# Fitting a nanobody to a SLOG family protein

A tryptophan in a loop of the target, a SLOG family protein from Actinomycetes, offers a nanobody a broad ring to lean against. Loops and neighbouring helices make up the rest of the site.

Target sequence: MTDRRILITGSRAWQNGGLIGELLGQQIAYLDAGGTLTVVHGACPRGADAHAAQWVEETAAFYSRPDLTAWRIVAEPHPALWRPAGVFDKAAGFRRNAEMVNLGADLVLAFIRDRSKGATHTAHLAVDAGLVLRVYRETSA

Starting nanobody: QVQLVESGGGVVQPGRSLRLSCAASGFTDSFYIDGWYRQAPGKQRELVASIASTGGITNYADSVKGRFTISRDNSKNTMYLQMNSLKPEDTAVYYCARLVFSSSSPREPIAYWGQGTQVTVSS

Predicted structure:
């Protein structure tokens, strides 16, 4: 398999960015030389999405240098349209998550802090779509 | 301290074979990707083949598929590159490398490199 597509879903309160980076780094093992790892996330400015976006930004610079040819690491952000007609739409995040699941992925990584409803909903959608899902949890002390 | 030690390079005629070895010591990480990279004069260093520490998953550059085989012997902590049907364009310095992915360094891997071994394929 020359390319790999990973969907990140998770709580806006998720704190352990190191775990996200470790798991995404493991996905590089599936790439042929010159292959692309695409990290799909909801573009939330905090939590799991933010950790994934940060990892991609910093890791991509290492692997895309002109003097080293190995792999490409790219993000595919899917921001929600919170104000489609200028009015706040509280369901926009759930619709964006369903769209991401419908695009498919080789693996879905769900990062659920406490009982986050958004991340739990997307994990359910991934199961219903027959995608491979791994769930990681943390709780507030 | 960690160390990668390469061996097995040399000068061979086209069509012949070589086997490169990379012995690893001092590493304690549970997940890593080992690989062989090569750099020919005037060219970028390129990934030739890789093998995951979890076993089984191997990947190759298109230019070497079907001719090169990467493997490891975990009992010896050693990675190998079997290079068959060698061509003049395989002439390069070959480096073994270990890329370590851990939660303490989540933003990019820690890369460890060997010193390199010359492979020359010529009449």
């Amino acid at each position: 398999m020359t390319d790999r597509r990973i969907l990140i879903t998770g709580s806006r309160a998720w704190q352990n960015g190191g775990l996200i980076g470790e798991l995404l780094g493991q996905q590089i093992a599936y790439l042929d030389a010159g292959g692309t790892l695409t990290v799909v996330h909801g573009a939330c400015p905090r939590g799991a999405d933010a950790h994934a976006a940060q990892w991609v930004e910093e890791t991509a610079a290492f692997y895309s240098r002109p003097d080293l040819t190995a792999w490409r690491i790219v993000a595919e952000p899917h921001p929600a349209l919170w104000r489609p007609a200028g009015v706040f739409d509280k369901a926009a995040g759930f619709r964006r998550n369903a769209e991401m699941v419908n695009l498919g992925a080789d693996l879905v990584l769900a990062f659920i802090r406490d009982r986050s409803k958004g991340a739990t909903h997307t994990a359910h959608l991934a199961v219903d779509a027959g995608l491979v899902l791994r769930v990681y949890r943390e709780t507030s002390a | 301290q960690v160390q990668l030690v390469e061996s097995g390079g040399g000068v061979v005629q086209p069509g012949r074979s070589l086997r490169l070895s990379c012995a690893a010591s001092g590493f304690t990480d549970s997940f890593y990707i080992d690989g062989w990279y090569r750099q020919a004069p005037g060219k970028q260093r390129e990934l030739v083949a890789s093998i995951a520490s979890t076993g089984g998953i191997t990947n190759y550059a298109d230019s070497v598929k079907g001719r090169f085989t990467i493997s490891r012997d975990n009992s010896k902590n050693t990675m190998y590159l079997q290079m068959n049907s060698l061509k003049p364009e395989d002439t390069a310095v070959y480096y073994c490398a270990r890329l370590v992915f851990s939660s303490s360094s989540p933003r990019e891997p820690i890369a460890y490199w060997g010193q390199g071994t010359q492979v020359t394929v010529s009449s």

All structures and binding effects here are predictions from evaluating modelled interfaces, not measurements. Residues are numbered sequentially along each chain, without an antibody numbering scheme. Substitutions are always in the binder, and each variant is compared with the working design, the best so far.

## 1. F31Y and N59F

Phe31 in CDR1 rests on target Gln26. Asn59 in CDR2 hydrogen-bonds to the backbone of target Ala29 and Leu31 and touches Leu31 and Asp32. What would you expect F31Y and N59F to do to binding, if anything?

Prediction: Probably weaken it greatly, and no reliable pose emerges. A phenyl ring cannot make asparagine's hydrogen bonds and may crowd the target backbone, though either substitution could be responsible.

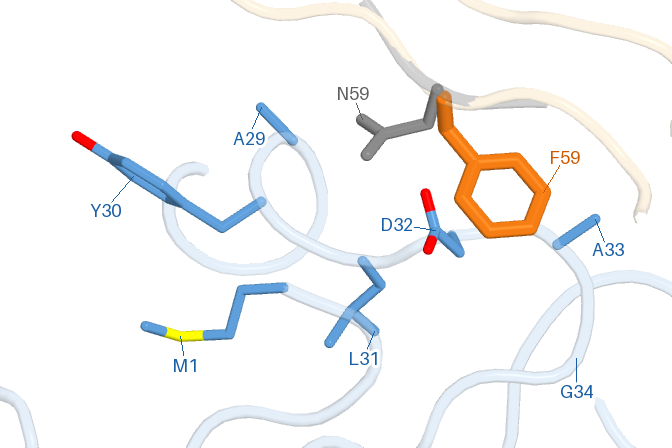
N59F overlaid on the earlier pose near target Ala29, Leu31 and Asp32, with the old side chain gray, the new one orange and target residues blue. Dashes in these pictures mark polar contacts in a single prediction; a bond that most other predictions lack is treated as absent in the text.

## 2. I33Y and F101Q

Ile33 in CDR1 lies against target Ile28 and Ala29, and Phe101 in CDR3 against target Gly25 and Ile28. Should I33Y with F101Q be avoided?

Prediction: Yes, modelled binding drops sharply, leaving the binder's placement uncertain. This helix face is nonpolar, so it may suit neither a bulky phenol nor a polar amide.

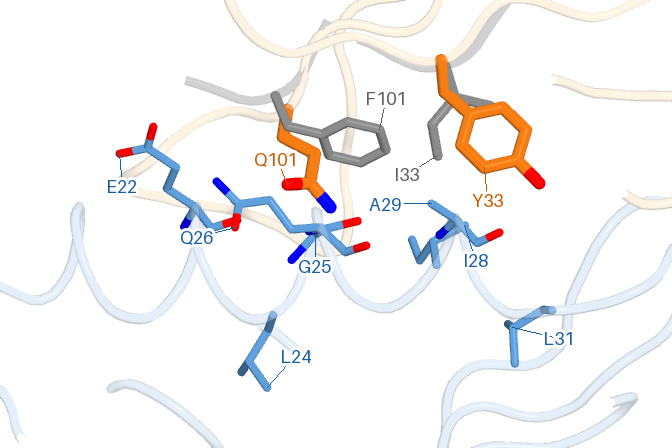
I33Y and F101Q overlaid on the earlier pose, beside target Gly25, Ile28 and Ala29.

## 3. F31Q and R107N

Phe31 meets target Gln26, while Arg107 in CDR3 only grazes target Trp55 and Glu58. What's the verdict on F31Q with R107N?

Prediction: Unfavourable, with much weaker computed binding and no dependable pose. Since the arginine makes so little contact, losing the ring at 31 is the likelier cause.

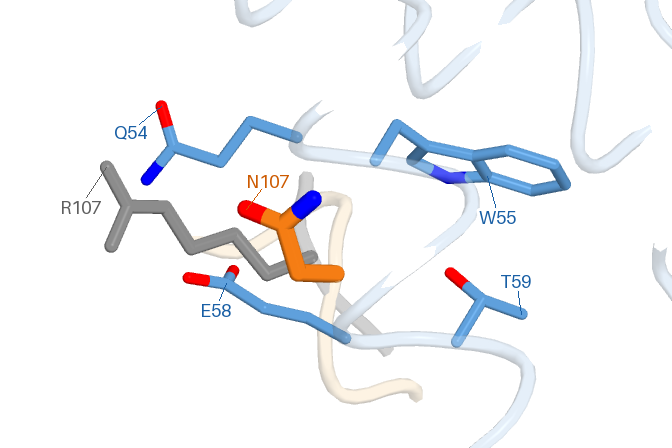
R107N beside target Gln54, Trp55 and Glu58.

## 4. L99F and R107G

Leu99 in CDR3 sits against target Tyr63 and Trp71, and Arg107 brushes target Trp55 and Glu58. Would the L99F and R107G variant outcompete the working design?

Prediction: No, plausibly it would lose by a wide margin. The complex is too uncertain to show contacts. Phenylalanine may crowd the target's aromatic rings, and glycine may loosen CDR3.

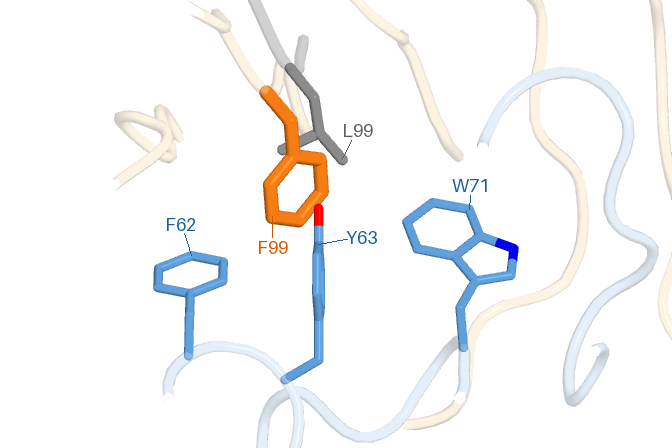
L99F beside target Phe62, Tyr63 and Trp71.

## 5. I33W and N59H

Ile33 touches target Ile28 and Ala29, and Asn59 bonds to the target backbone at Ala29 and Leu31. In which direction do I33W and N59H push binding?

Prediction: Steeply downward in the model, which finds no convincing pose. Both substitutions bring rings to the same short stretch of target, where there may be too little room.

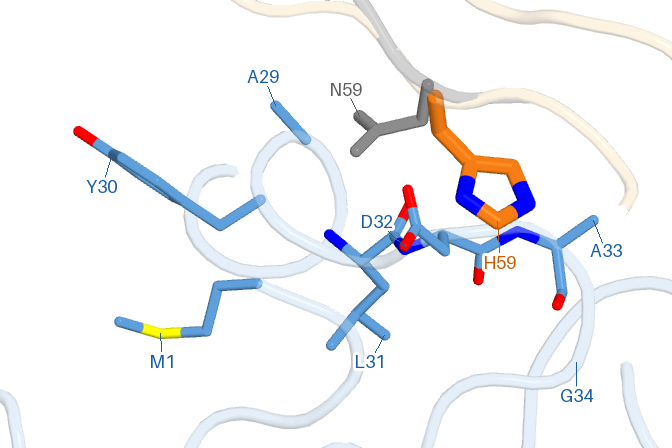
N59H overlaid on the earlier pose, near target Ala29, Leu31 and Asp32.

## 6. I57E, L99Y, F101D and R107Y

Ile57 in CDR2 leans on target Tyr30, Leu99 on target Tyr63 and Trp71, and Phe101 on target Gly25 and Ile28. Arg107 skims target Trp55 and Glu58. What would you expect I57E, L99Y, F101D and R107Y to do together?

Prediction: Probably weaken binding severely, with no trustworthy pose. Burying carboxylates where nonpolar side chains sat is a plausible cost, but the four effects cannot be separated.

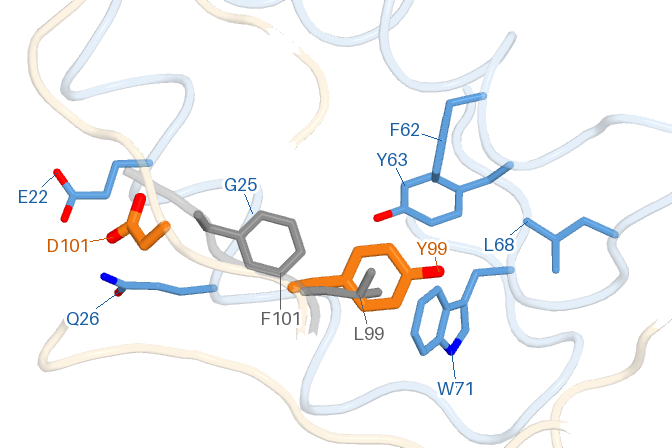
F101D and L99Y overlaid on the earlier pose, near target Gly25, Tyr63 and Trp71.

## 7. F31N and I33V

Phe31 covers target Gln26, and Ile33 covers target Ile28 and Ala29. Should F31N with I33V be avoided?

Prediction: Yes, expected binding falls a long way, and the binder has no settled position. Both side chains shrink, which may leave CDR1 too little nonpolar surface against the helix.

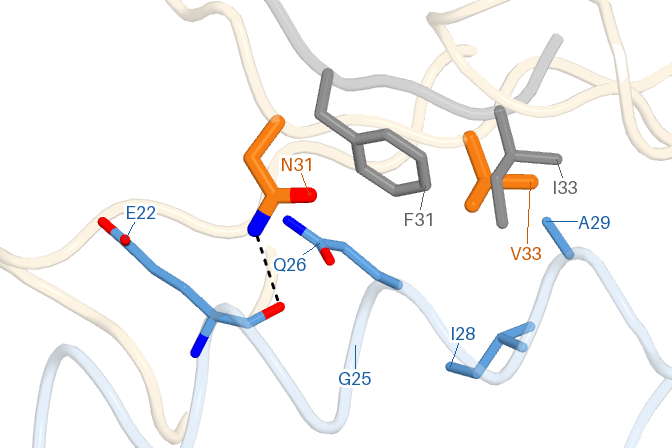
I33V and F31N beside target Gln26, Ile28 and Ala29.

## 8. N59S and E108A

Asn59 bonds to the backbone of target Ala29 and Leu31 and presses on Leu31 and Asp32. Glu108 in CDR3 scarcely reaches target Glu58, Thr59 and Phe62. What's the verdict on N59S with E108A?

Prediction: Favourable, as modelled binding improves, and this becomes the working design. Ser59 keeps the hydrogen bonds without the packing, Ala108 settles against target Glu58, and binder Pro109 leaves target Tyr63. Serine may fit more easily, and alanine may relieve repulsion between the glutamates.

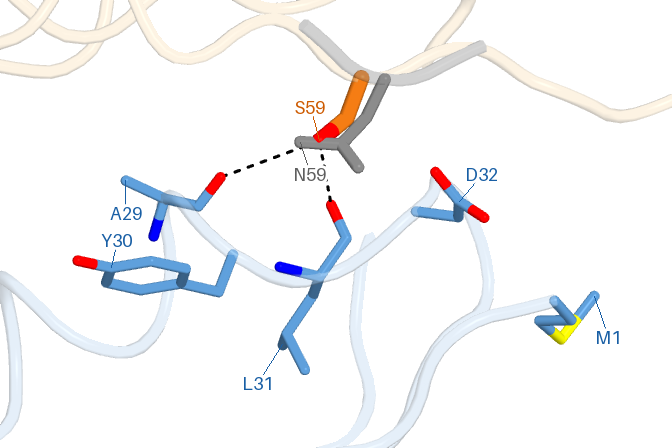
N59S beside target Ala29, Leu31 and Asp32.

## 9. S59L and P109A

Ser59 bonds to the target backbone at Ala29 and Leu31, and Pro109 in CDR3 now rests on target Thr59 and Phe62. Would the S59L and P109A variant outcompete the working design?

Prediction: No, plausibly it would lose badly, and its pose is unreliable. Leucine adds bulk and removes the bonding hydroxyl, while losing proline may make CDR3 floppier.

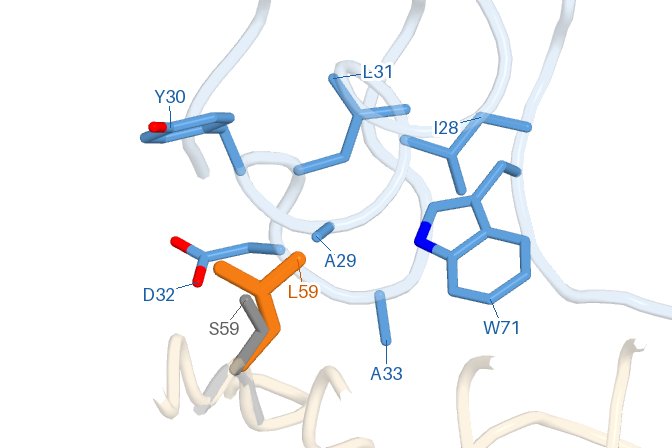
S59L overlaid on the earlier pose, near target Ala29, Leu31 and Asp32.

## 10. F101Y and S103I

In CDR3, Phe101 contacts target Gly25 and Ile28, and Ser103 contacts target Gly18. In which direction do F101Y and S103I push binding?

Prediction: Downward, as computed. Tyr101 keeps the ring's contacts and hydrogen-bonds to target Tyr63, while Ile103 spans target Gly18 and Leu19. Binder Ser50 and Trp113 reach target Trp71 and Leu68 respectively, and Pro109 loses target Thr59. These mostly added contacts do not explain the decline.

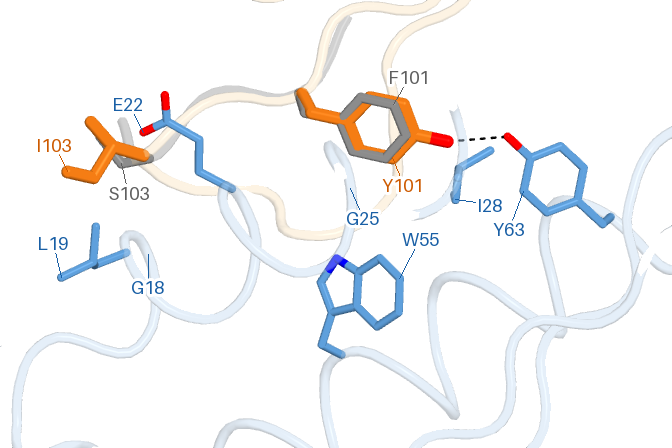
F101Y and S103I with target Gly18, Leu19, Gly25, Ile28 and Tyr63.

## 11. F31L and P109V

Phe31 now lies across target Gly25 and Gln26, and Pro109 against target Thr59 and Phe62. What would you expect F31L and P109V to do to binding?

Prediction: Probably weaken it a great deal, with no credible pose. Both replacements are hydrophobic, which suggests that shape matters, whether the flat ring at 31 or the backbone constraint at 109.

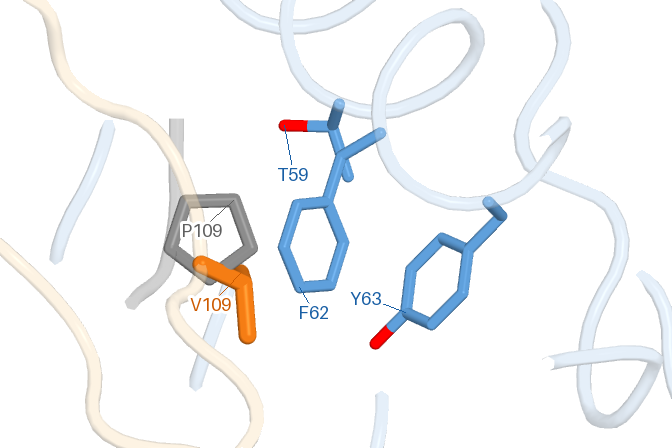
P109V beside target Thr59, Phe62 and Tyr63.

## 12. S59I and S103G

Ser59 hydrogen-bonds to the backbone of target Ala29 and Leu31, and Ser103 touches target Gly18. Should S59I with S103G be avoided?

Prediction: Yes, computed binding drops heavily and the binder cannot be placed with confidence. Isoleucine joins phenylalanine, histidine and leucine in pointing to limited room at binder position 59, although each comes with another substitution.

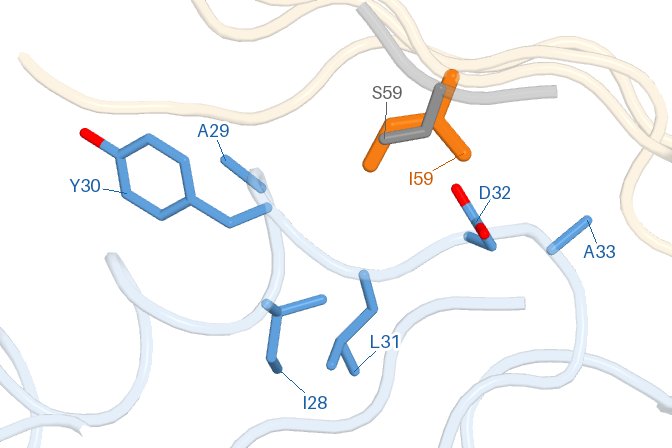
S59I beside target Ala29, Leu31 and Asp32.

## 13. G56D and R107P

Gly56 in CDR2 has no lasting contact with the target. Arg107 lightly brushes target Gly17, His51, Gln54, Trp55 and Glu58. What's the verdict on G56D with R107P?

Prediction: Neutral. Expected binding is about the same, so the working design stays. Asp56 also finds no steady partner, Pro107 tucks against target Gly21 and Trp55, and binder Ile57 gains target Ala29. The new packing may simply offset what arginine supplied.

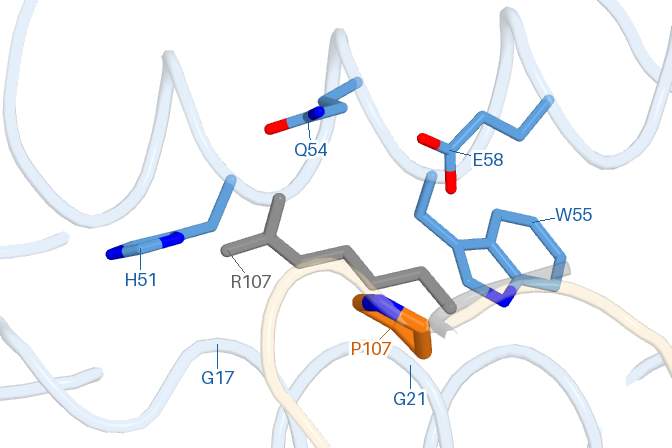
R107P beside target Gly21, Trp55 and Glu58.

## 14. F101L and R107M

Phe101 rests on target Gly25 and Ile28, while Arg107 lies loosely near target Gln54, Trp55 and Glu58. Would the F101L and R107M variant outcompete the working design?

Prediction: No, plausibly it would lose. Leu101 touches target Gly25 and Gln26 but not Ile28, and binder Phe31 slips off Gly25. Met107 meets target Gly17, Gln54 and Glu58, and its backbone bonds to Trp55. The lost packing may outweigh these gains, but neither substitution is tested alone.

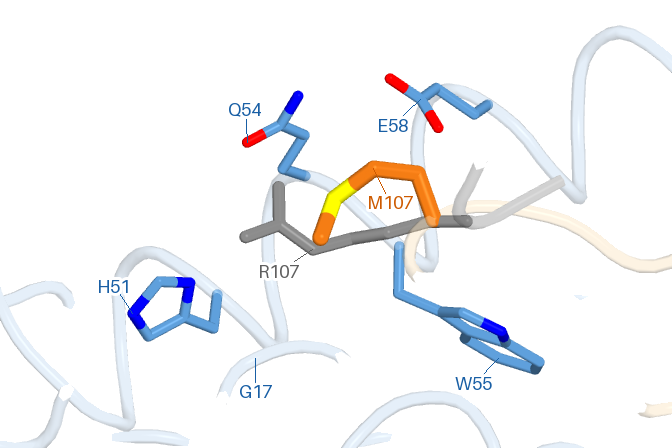
R107M beside target Gly17, Gln54, Trp55 and Glu58.

## 15. S30G and L99T

Ser30 in CDR1 has no steady target partner, and Leu99 now presses on target Phe62 and Trp71. In which direction do S30G and L99T push binding?

Prediction: Upward in the model, and both are carried forward. Gly30 still lacks a partner, and Thr99 just grazes target Tyr63. Elsewhere, binder Phe31, Ser50 and Ile57 gain target Glu22, Trp71 and Ala29 respectively. Less bulk at 99, or a more flexible CDR1, may let the surrounding surface seat better.

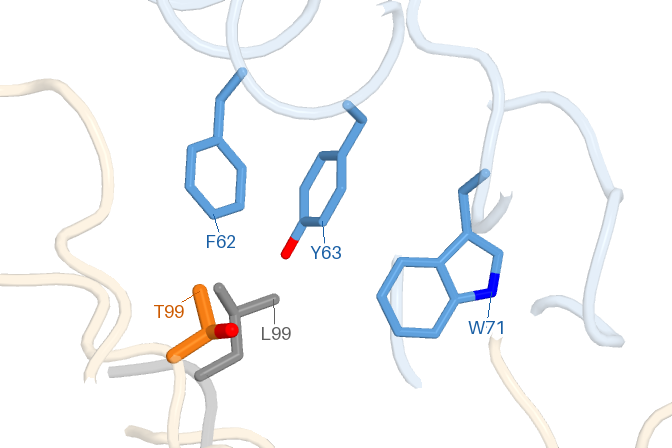
L99T beside target Phe62, Tyr63 and Trp71.

## 16. T99F and S103P

Thr99 hardly reaches target Tyr63, and Ser103 now sits against target Glu22. What would you expect T99F and S103P to do to binding?

Prediction: Probably weaken it. Pro103 keeps target Glu22, Phe99 and Pro109 both contact target Phe62 and Tyr63, and binder Ala108 also gains Phe62. However, framework Gln44 loses its packing with target Asp67, while Arg45 loses its backbone bond to Asp67 and its contact with target Leu68. A ring at 99 may lever the framework away from that loop, though proline could contribute.

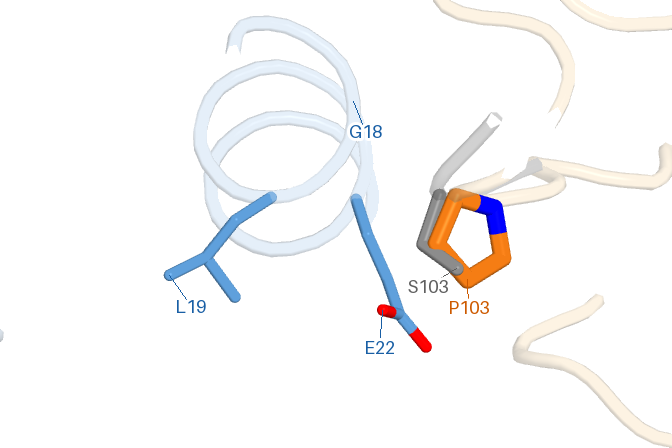
S103P beside target Gly18, Leu19 and Glu22.

## 17. I57V, S59G, F101L and A111V

Ile57 touches target Ala29 and Tyr30, and Ser59 bonds to the target backbone at Ala29 and Leu31. Phe101 meets target Gly25, Ile28 and Trp55, and Ala111 in CDR3 meets target Phe62. Should the combination of I57V, S59G, F101L and A111V be avoided?

Prediction: No, it boosts computed binding and becomes the working design. Both valines keep their predecessors' partners, Gly59 gives up the hydrogen bonds, and Leu101 retains only target Gly25. Binder Ile33 and Tyr37 gain target Trp71 and Ala70 respectively, and the backbone of binder Tyr60 bonds to target Asp32. Meanwhile Phe31 loses target Glu22 and Gly25, and Ser50 loses target Trp71.

Glycine may let the framework approach more closely. F101L also appears in a losing variant, so its own effect is unclear.

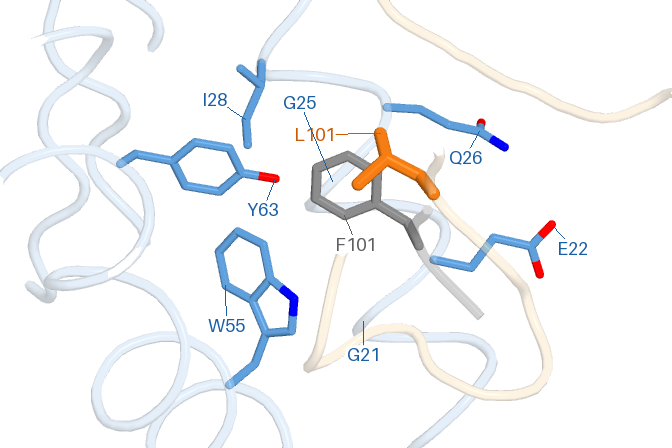
F101L beside target Gly25, Ile28 and Trp55.

## 18. V57I and R107Y

Val57 lies against target Ala29 and Tyr30. Arg107 now hydrogen-bonds to target Gln54, leans on Trp55 and forms a salt bridge with Glu58. What's the verdict on V57I with R107Y?

Prediction: Favourable, with stronger modelled binding, and both are kept. Ile57 has the same partners as valine. Tyr107 lies along target Gln54, Trp55 and Glu58, hydrogen-bonds to the backbone of target Gly17, and bonds to Glu58 through its own backbone. This fit may outweigh the lost salt bridge, though isoleucine could help too. Variant 6 also carries R107Y, so its poor result may stem from its other substitutions.

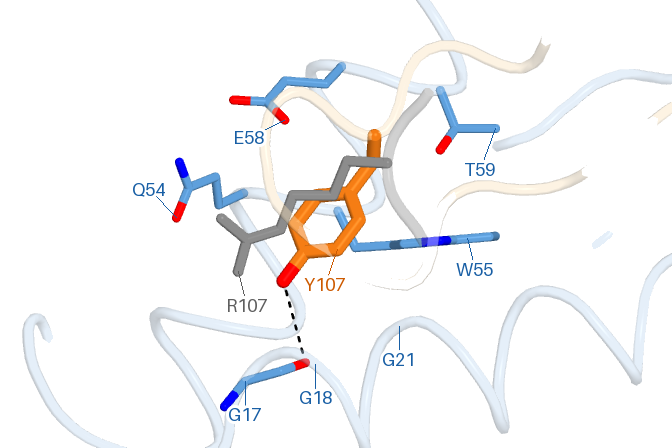
R107Y beside target Gly17, Gln54, Trp55 and Glu58.

## The best design and what this target wants

Variant 18 is the best overall, with a confidently modelled interface and far better predicted binding than the start. It carries S30G, N59G, L99T, F101L, R107Y, E108A and A111V.

Final sequence: QVQLVESGGGVVQPGRSLRLSCAASGFTDGFYIDGWYRQAPGKQRELVASIASTGGITGYADSVKGRFTISRDNSKNTMYLQMNSLKPEDTAVYYCARTVLSSSSPYAPIVYWGQGTQVTVSS

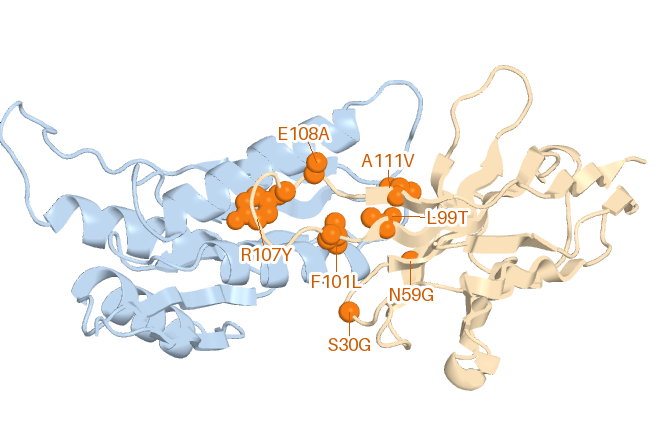
The whole final complex, with the target pale blue, the binder pale orange and side chains that differ from the start as orange spheres.

The predictions favour a binder whose framework lies along the target's loops. Binder Tyr37, Gln44, Arg45, Leu47 and Trp113 hold the target from Pro66 to Trp71 through packing and hydrogen bonds, while binder Tyr60 and Lys65 engage target Asp32.

Against the helices, they favour nonpolar side chains: Phe31, Ile33, isoleucine or valine at 57, and leucine or phenylalanine at 101 along target Gly25 to Tyr30, plus Pro109 and Val111 on target Phe62. Tyrosine at 107 suits the patch around target Trp55. Small residues are preferred at binder positions 59 (serine or glycine), 99 (threonine) and 108 (alanine).

Because the substitutions come in groups, each preference is an inference. On that basis, the predictions argue against replacing Phe31, Ile33, Ser103 or Pro109, and against bulk at 59, aromatic rings at 99, an acid at 57 or polar side chains at 101.